The target is a BrnT family toxin from Spirochaetales, and the binder is a 91-residue minibinder built from helices.

Target sequence: MEFEWDDNKDFINTVKHGISFVETKMVFVDPLRVDIFDREHSDGEERWKVFGFAGGVLIVVSCTMDGNVIRIIFARKLTKKETEAYYYGYY

Starting binder sequence: QSNKEILSLAQEKEVLADALANIGAFAKKLFGGETTPESQFAFLEYLGEAGGKIDDPELKQILLDHSTAIYRAMKALDPEFAEKDDKANLQ

Structure prediction before any mutation:
Amino acid sequence: MEFEWDDNKDFINTVKHGISFVETKMVFVDPLRVDIFDREHSDGEERWKVFGFAGGVLIVVSCTMDGNVIRIIFARKLTKKETEAYYYGYY
Amino acid sequence: QSNKEILSLAQEKEVLADALANIGAFAKKLFGGETTPESQFAFLEYLGEAGGKIDDPELKQILLDHSTAIYRAMKALDPEFAEKDDKANLQ
Repeated sequence: MEFEWDDNKDFINTVKHGISFVETKMVFVDPLRVDIFDREHSDGEERWKVFGFAGGVLIVVSCTMDGNVIRIIFARKLTKKETEAYYYGYY
Repeated sequence: QSNKEILSLAQEKEVLADALANIGAFAKKLFGGETTPESQFAFLEYLGEAGGKIDDPELKQILLDHSTAIYRAMKALDPEFAEKDDKANLQ
């Protein structure tokens, strides 16, 4: 499993959300992660939203998955509504 | 898939110095009420570009601290920006 990202987006994601893209890697080893296909943003490549824990915080990661390569696009903490959906299984 | 240019440490220090000066100038406009949400988003994009060029962890942390402060000031001082930014972050 290999990760890549745009360093510019990594910087601003850290400014806005306090989460660097290197920190998001932990979500992909979370056995309780939830992967949701993002049909609306999938145009020529498969876009996914991955929900799970990183550093004790529940986050969502927007990424593409292509073979063994995961490209991180965006990450943030879950909203209250999203946290409820995660725990109650409302996907 | 950016073709990231590799900078020397001296060049990274120049990027940092320029970015800090631009933060100071933008802060004067922001506190003076002379910015728009559009100019605030454009400035965040600029900060992402500057931060993405810096690999040295100490230099990057200096820019992160100052960038985070100005981002938080944007949200505290401009409710229209804060609303637009909150919506953008949920997409």

The site centers on a target helix that presents F11, I12, T14 and V15, with D7 and N8 at one end and K16 and H17 at the other. Nearby, a target strand carries F74 and R76. All structures and outcomes here are computed predictions, untested by experiment. Each variant is compared with the parent sequence, the best design so far, and its edits are carried forward only if it improves on that parent.

What does S67R do in the binder's third helix? This variant is expected to be a much weaker binder. Serine lies against target F11 and V15, whereas with arginine no reliable bound arrangement emerges. A long, charged side chain probably cannot fit against this hydrophobic patch.

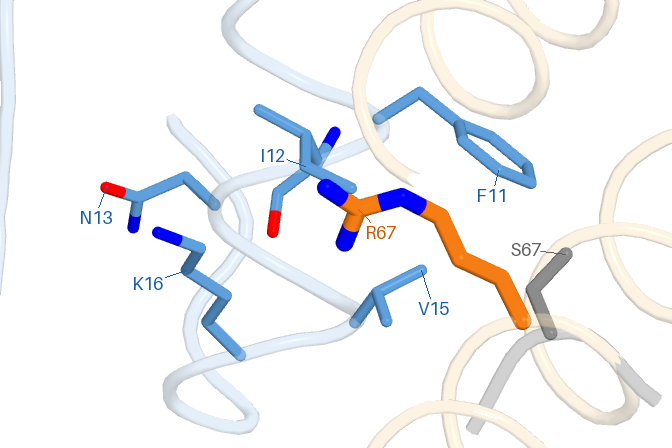
S67R is overlaid on the earlier design's pose near target F11, V15 and K16, with the old side chain gray, the new one orange and target residues blue. These views use one predicted model apiece and draw its polar contacts as dashes; the text counts only contacts that most of the models share.

How does N89D, in the fourth helix, fare? It is expected to help, and it joins the parent sequence. Asparagine's hydrogen bond to target K16 becomes a salt bridge, and aspartate adds contact with target F74 while keeping the H17 contact and the backbone hydrogen bond to R76. The likely benefit is a complementary charge with almost no change in shape.

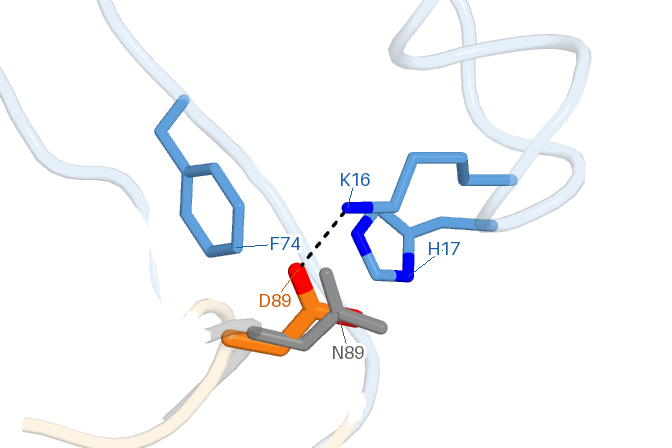
N89D is shown with target K16, H17 and F74.

What about L44T+L47I in the second helix? The pair is expected to hurt. Isoleucine 47 meets target F11 more fully than leucine does, but threonine 44 only grazes target I12, as leucine does, and K16. Elsewhere, binder S67 loses its contact with target F11 and binder D89 its salt bridge to K16, losses that may outweigh the gain.

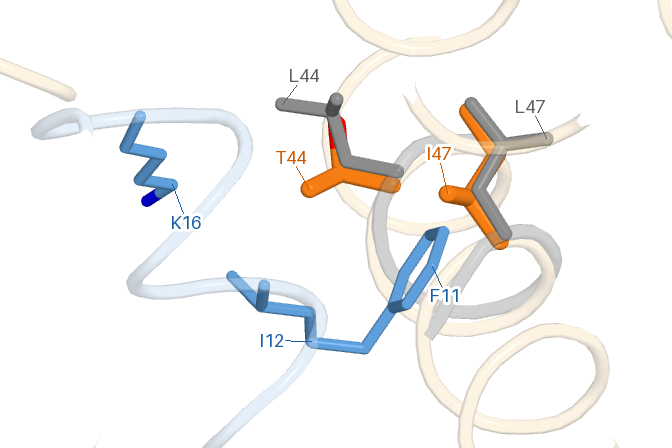
L44T+L47I is shown with target F11, I12 and K16.

Does L64I in the third helix make a difference? Predicted binding stays about the same, so leucine remains. Both side chains rest against target F11 and T14, suggesting that either branching pattern can cover this surface.

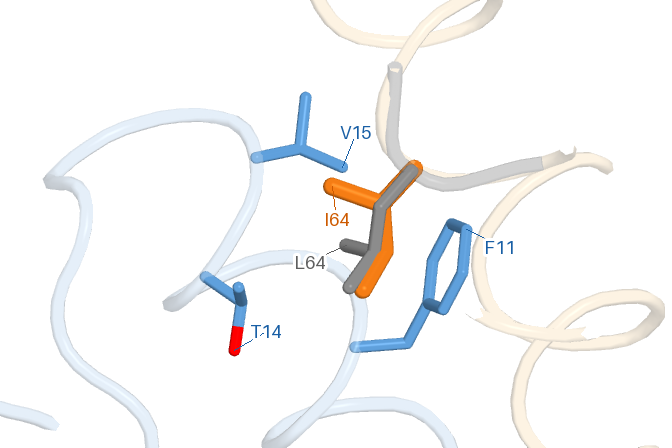
L64I appears beside target F11, T14 and V15.

What happens with K4R+L44T, in the opening loop and second helix? The result is expected to be a weaker binder. Arginine keeps lysine's salt bridge to target D7 but not its packing, threonine only brushes target I12 and K16, and binder S67 loses contact with target V15. Both variants with L44T fall behind, which casts suspicion on the smaller, more polar threonine, though neither isolates it.

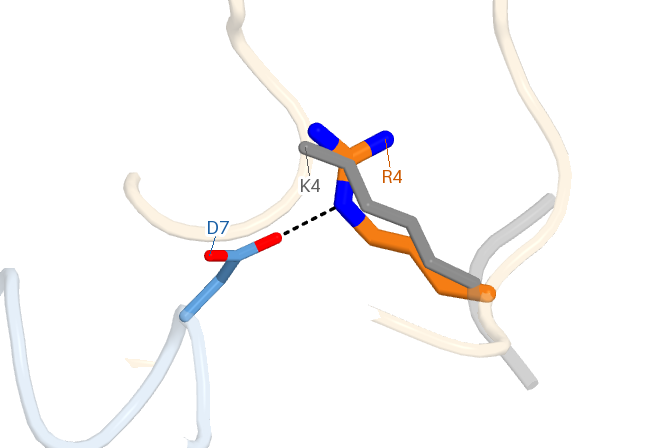
K4R is shown with target D7.

Does Q1Y, at the binder's N-terminus, matter? It is expected to make little difference. Glutamine skims target E4, and tyrosine skims E4 and R71, so the aromatic ring finds little surface to cover.

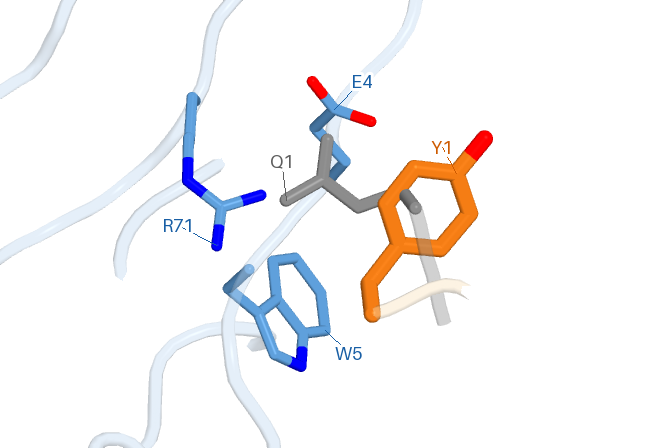
Q1Y appears near target E4, W5 and R71.

How does L47I+E49A in the second helix compare? Binding is expected to be essentially unchanged. Isoleucine turns light touches on target F11 and I12 into fuller packing, while position 49 stays at the fringe of target N8. Binder L44 also closes on target I12, but binder S67 loses target F11, so the gains and the loss may cancel.

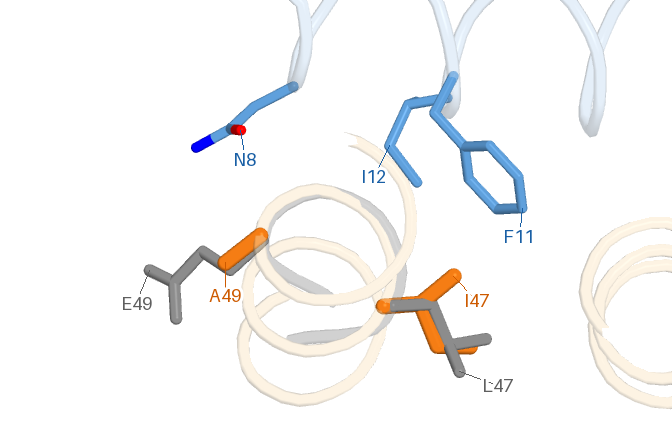
L47I+E49A is shown with target N8, F11 and I12.

And K84L in the fourth helix? This edit is expected to be neutral. Neither lysine nor leucine makes lasting contact with the target, so the new hydrophobic side chain has no evident partner there.

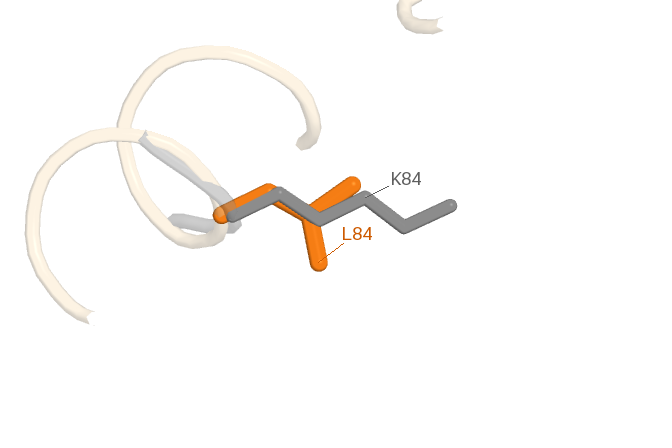
K84L is shown with no target residue close enough to draw.

What follows from D85R+D89E in the same helix? The pair is expected to hurt greatly. Both parent aspartates form salt bridges with target K16, but the variant cannot be placed on the target with confidence. Arginine may repel that lysine, and the longer glutamate may spoil the fit beside target H17 and F74; the two effects cannot be separated.

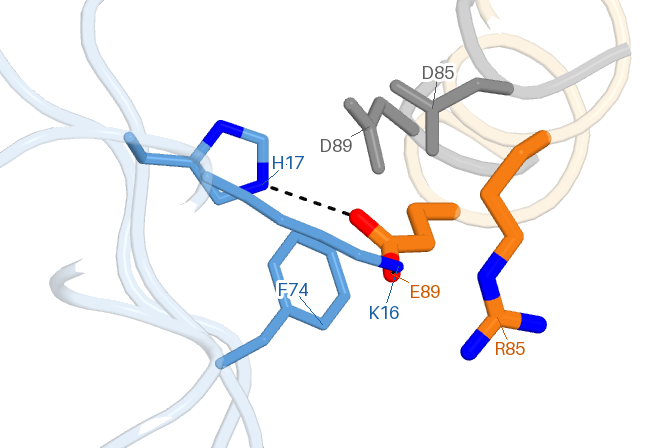
D85R+D89E appears with target K16, H17 and F74.

What does K4N do in the opening loop? It is expected to leave binding about where it is. The salt bridge to target D7 gives way to a hydrogen bond with target N8, and binder D55 no longer sits near the like charge of D7. This edge of the site seems to accept more than one polar arrangement.

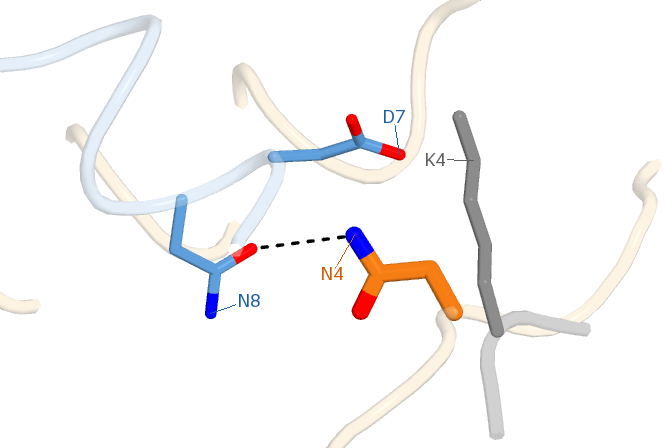
K4N is shown with target D7 and N8.

How about G52H in the second helix? This variant is expected to be a far weaker binder. Glycine lies just within reach of target D7, N8 and F11, whereas histidine presses against D7 and N8. Binder K4 loses its salt bridge to D7, and binder D89 loses target F74 while gaining a hydrogen bond to H17. Such distant changes suggest that the added bulk shifts the whole binder.

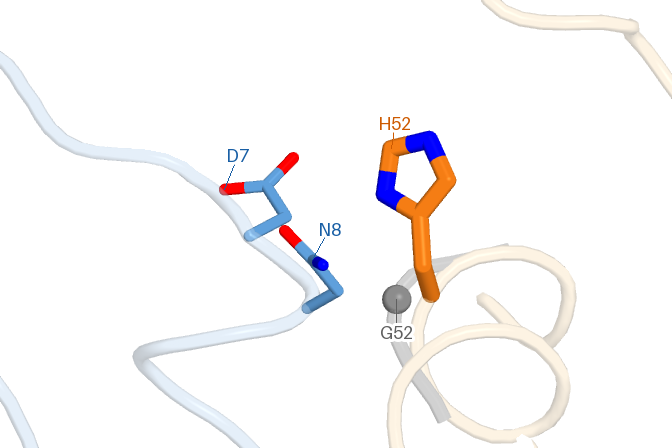
G52H appears beside target D7 and N8.

What is the effect of K60L in the third helix? It is expected to hurt. Both residues lie against target F11, and binder D55 moves away from the like-charged target D7, so the contacts do not explain the setback. Perhaps lysine suits a partly exposed spot, with its carbon chain on the ring and its charge in water.

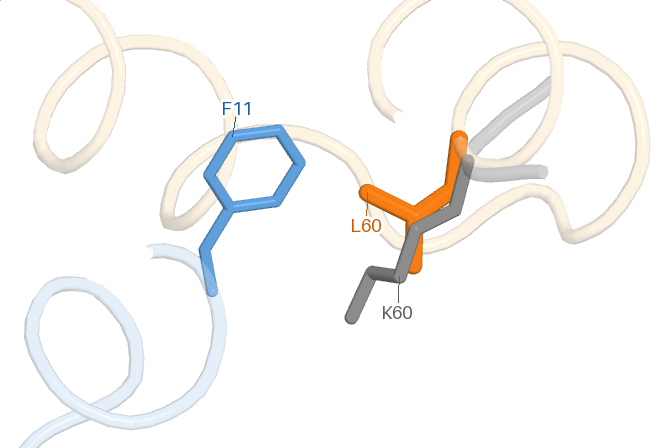
K60L is shown with target F11.

Does Q1K change things at the N-terminus? No real change in binding is expected. Although lysine could in principle pair with target E4, it replaces glutamine's faint touch there with no persistent contact at all.

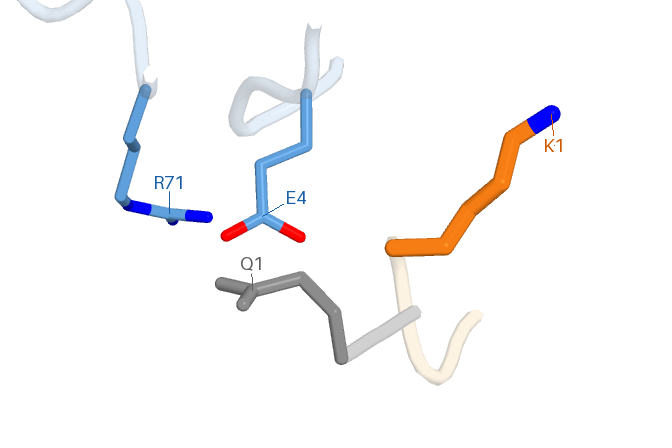
Q1K appears with target E4 and R71.

What comes of F31E+A76E, in the first and third helices? The variant is expected to be a stronger binder, and both edits enter the parent sequence. Neither position holds a contact with the target before or after, so the interface offers no direct explanation. The glutamates might improve the binder's exposed surface or overall charge, but neither can be credited alone.

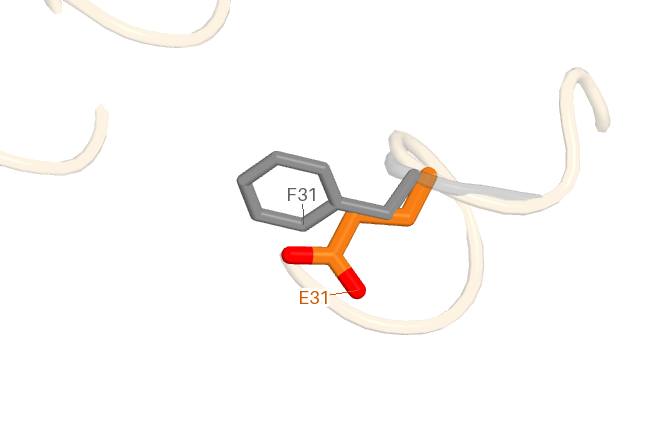
F31E is shown with no target residue near enough to draw.

How does L44I+H66V, in the second and third helices, turn out? It is expected to help, and both edits are carried forward. Isoleucine 44 settles against target I12, which leucine only grazes, while position 66 has no stable target contact with either side chain. A closer hydrophobic fit is a plausible reason, though H66V may contribute indirectly.

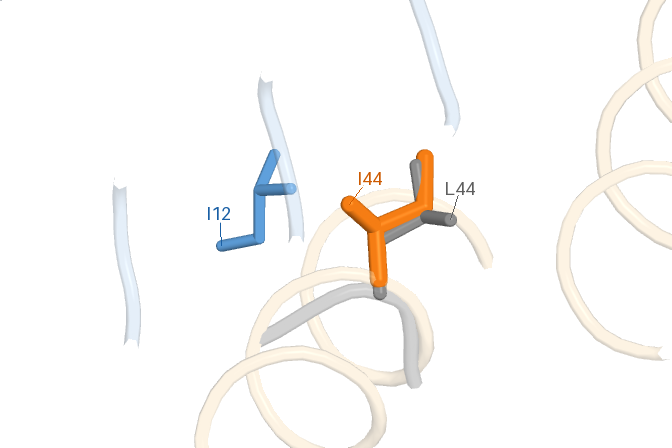
L44I appears beside target I12.

What about K4R+G52Y, in the opening loop and second helix? This is expected to be a much weaker binder. Tyrosine pushes against target D7 and N8, position 4 loses its salt bridge to D7, and binder S67 and D89 lose target F11 and F74, respectively. The resemblance to G52H points to crowding at position 52, although K4R may share the blame.

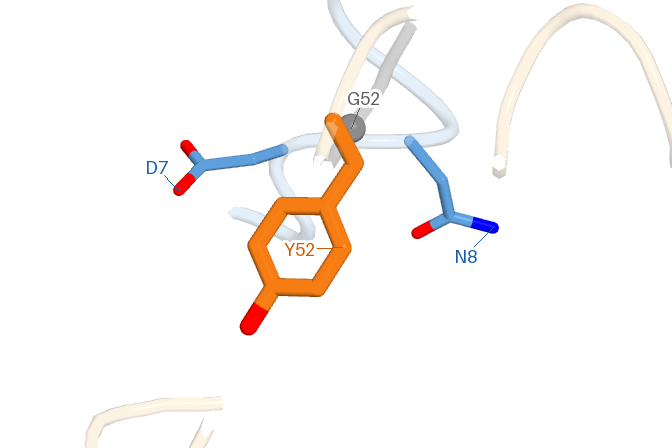
G52Y is shown with target D7 and N8.

Where does E45D+L90Y, in the second and fourth helices, lead? The pair is expected to hurt. Position 45 remains at the margin of target I12, tyrosine 90 makes fuller contact than leucine with target R76 and T79, and binder L64 gains target V15. These contacts do not account for the result, a reminder that more contact need not mean a better design.

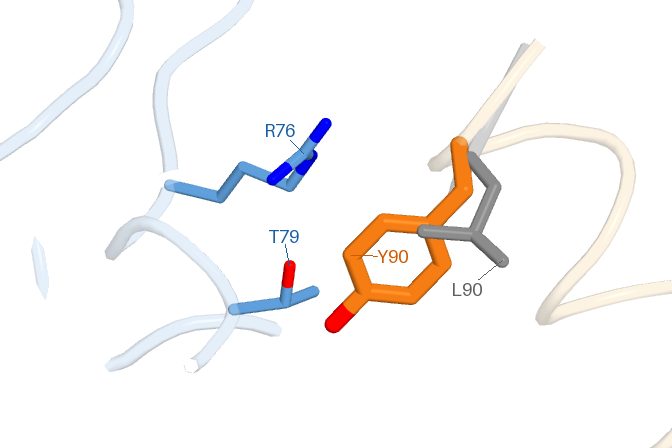
L90Y appears with target R76 and T79.

What does I44M do in the second helix? It is expected to bind about as well as the parent sequence, so isoleucine stays. Methionine gives up target I12 and reaches V15 and K16 instead, apparently an even trade.

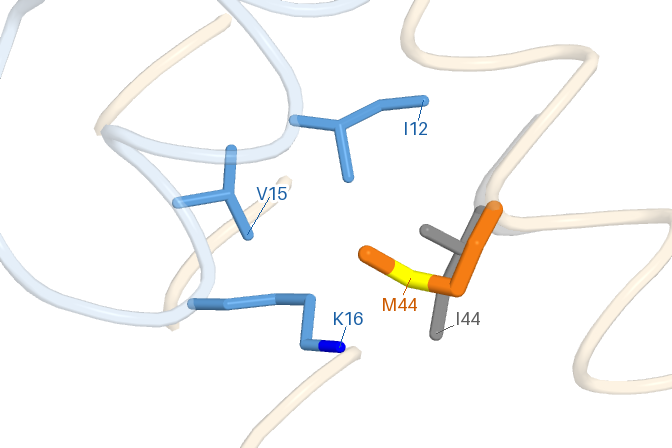
I44M is shown with target I12, V15 and K16.

The best design overall carries F31E+L44I+H66V+A76E+N89D. It is expected to be a much stronger binder than the starting design, and its interface is predicted with confidence.

Final binder sequence: QSNKEILSLAQEKEVLADALANIGAFAKKLEGGETTPESQFAFIEYLGEAGGKIDDPELKQILLDVSTAIYRAMKELDPEFAEKDDKADLQ

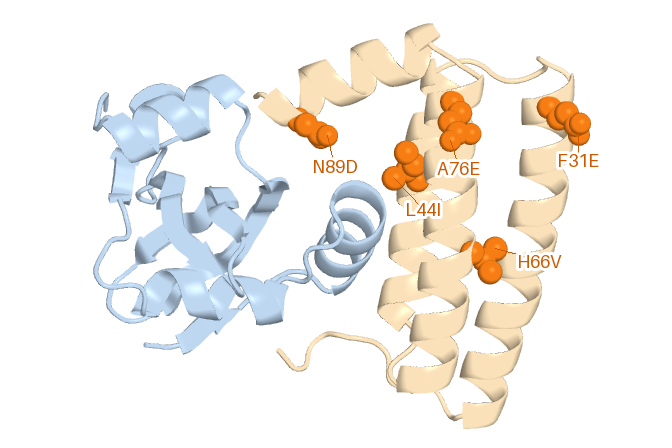
The whole final complex shows the target in pale blue and the binder in pale orange, with side chains that differ from the start as orange spheres.

Against this target, the predictions favor a binder that covers the hydrophobic face of the site's helix and offers negative charge to target K16. Binder K60, L63, L64 and S67 surround target F11, while binder Y71 covers target V15 and K16. Lysine is preferred to leucine at binder position 60, leucine or isoleucine serves at 64, and small serine is far preferable to arginine at 67. Position 44 appears to suit a hydrophobic residue such as isoleucine or methionine. Aspartates at 85 and 89 pair with target K16, with the clearest evidence for 89.

Binder positions 1, 4 and 84 tolerate the single edits tried, and E31, V66 and E76 belong to favored pairs of edits without an evident interface role. The predictions argue against bulk in place of binder G52, against disturbing both aspartates as D85R+D89E does and, less certainly, against threonine at 44.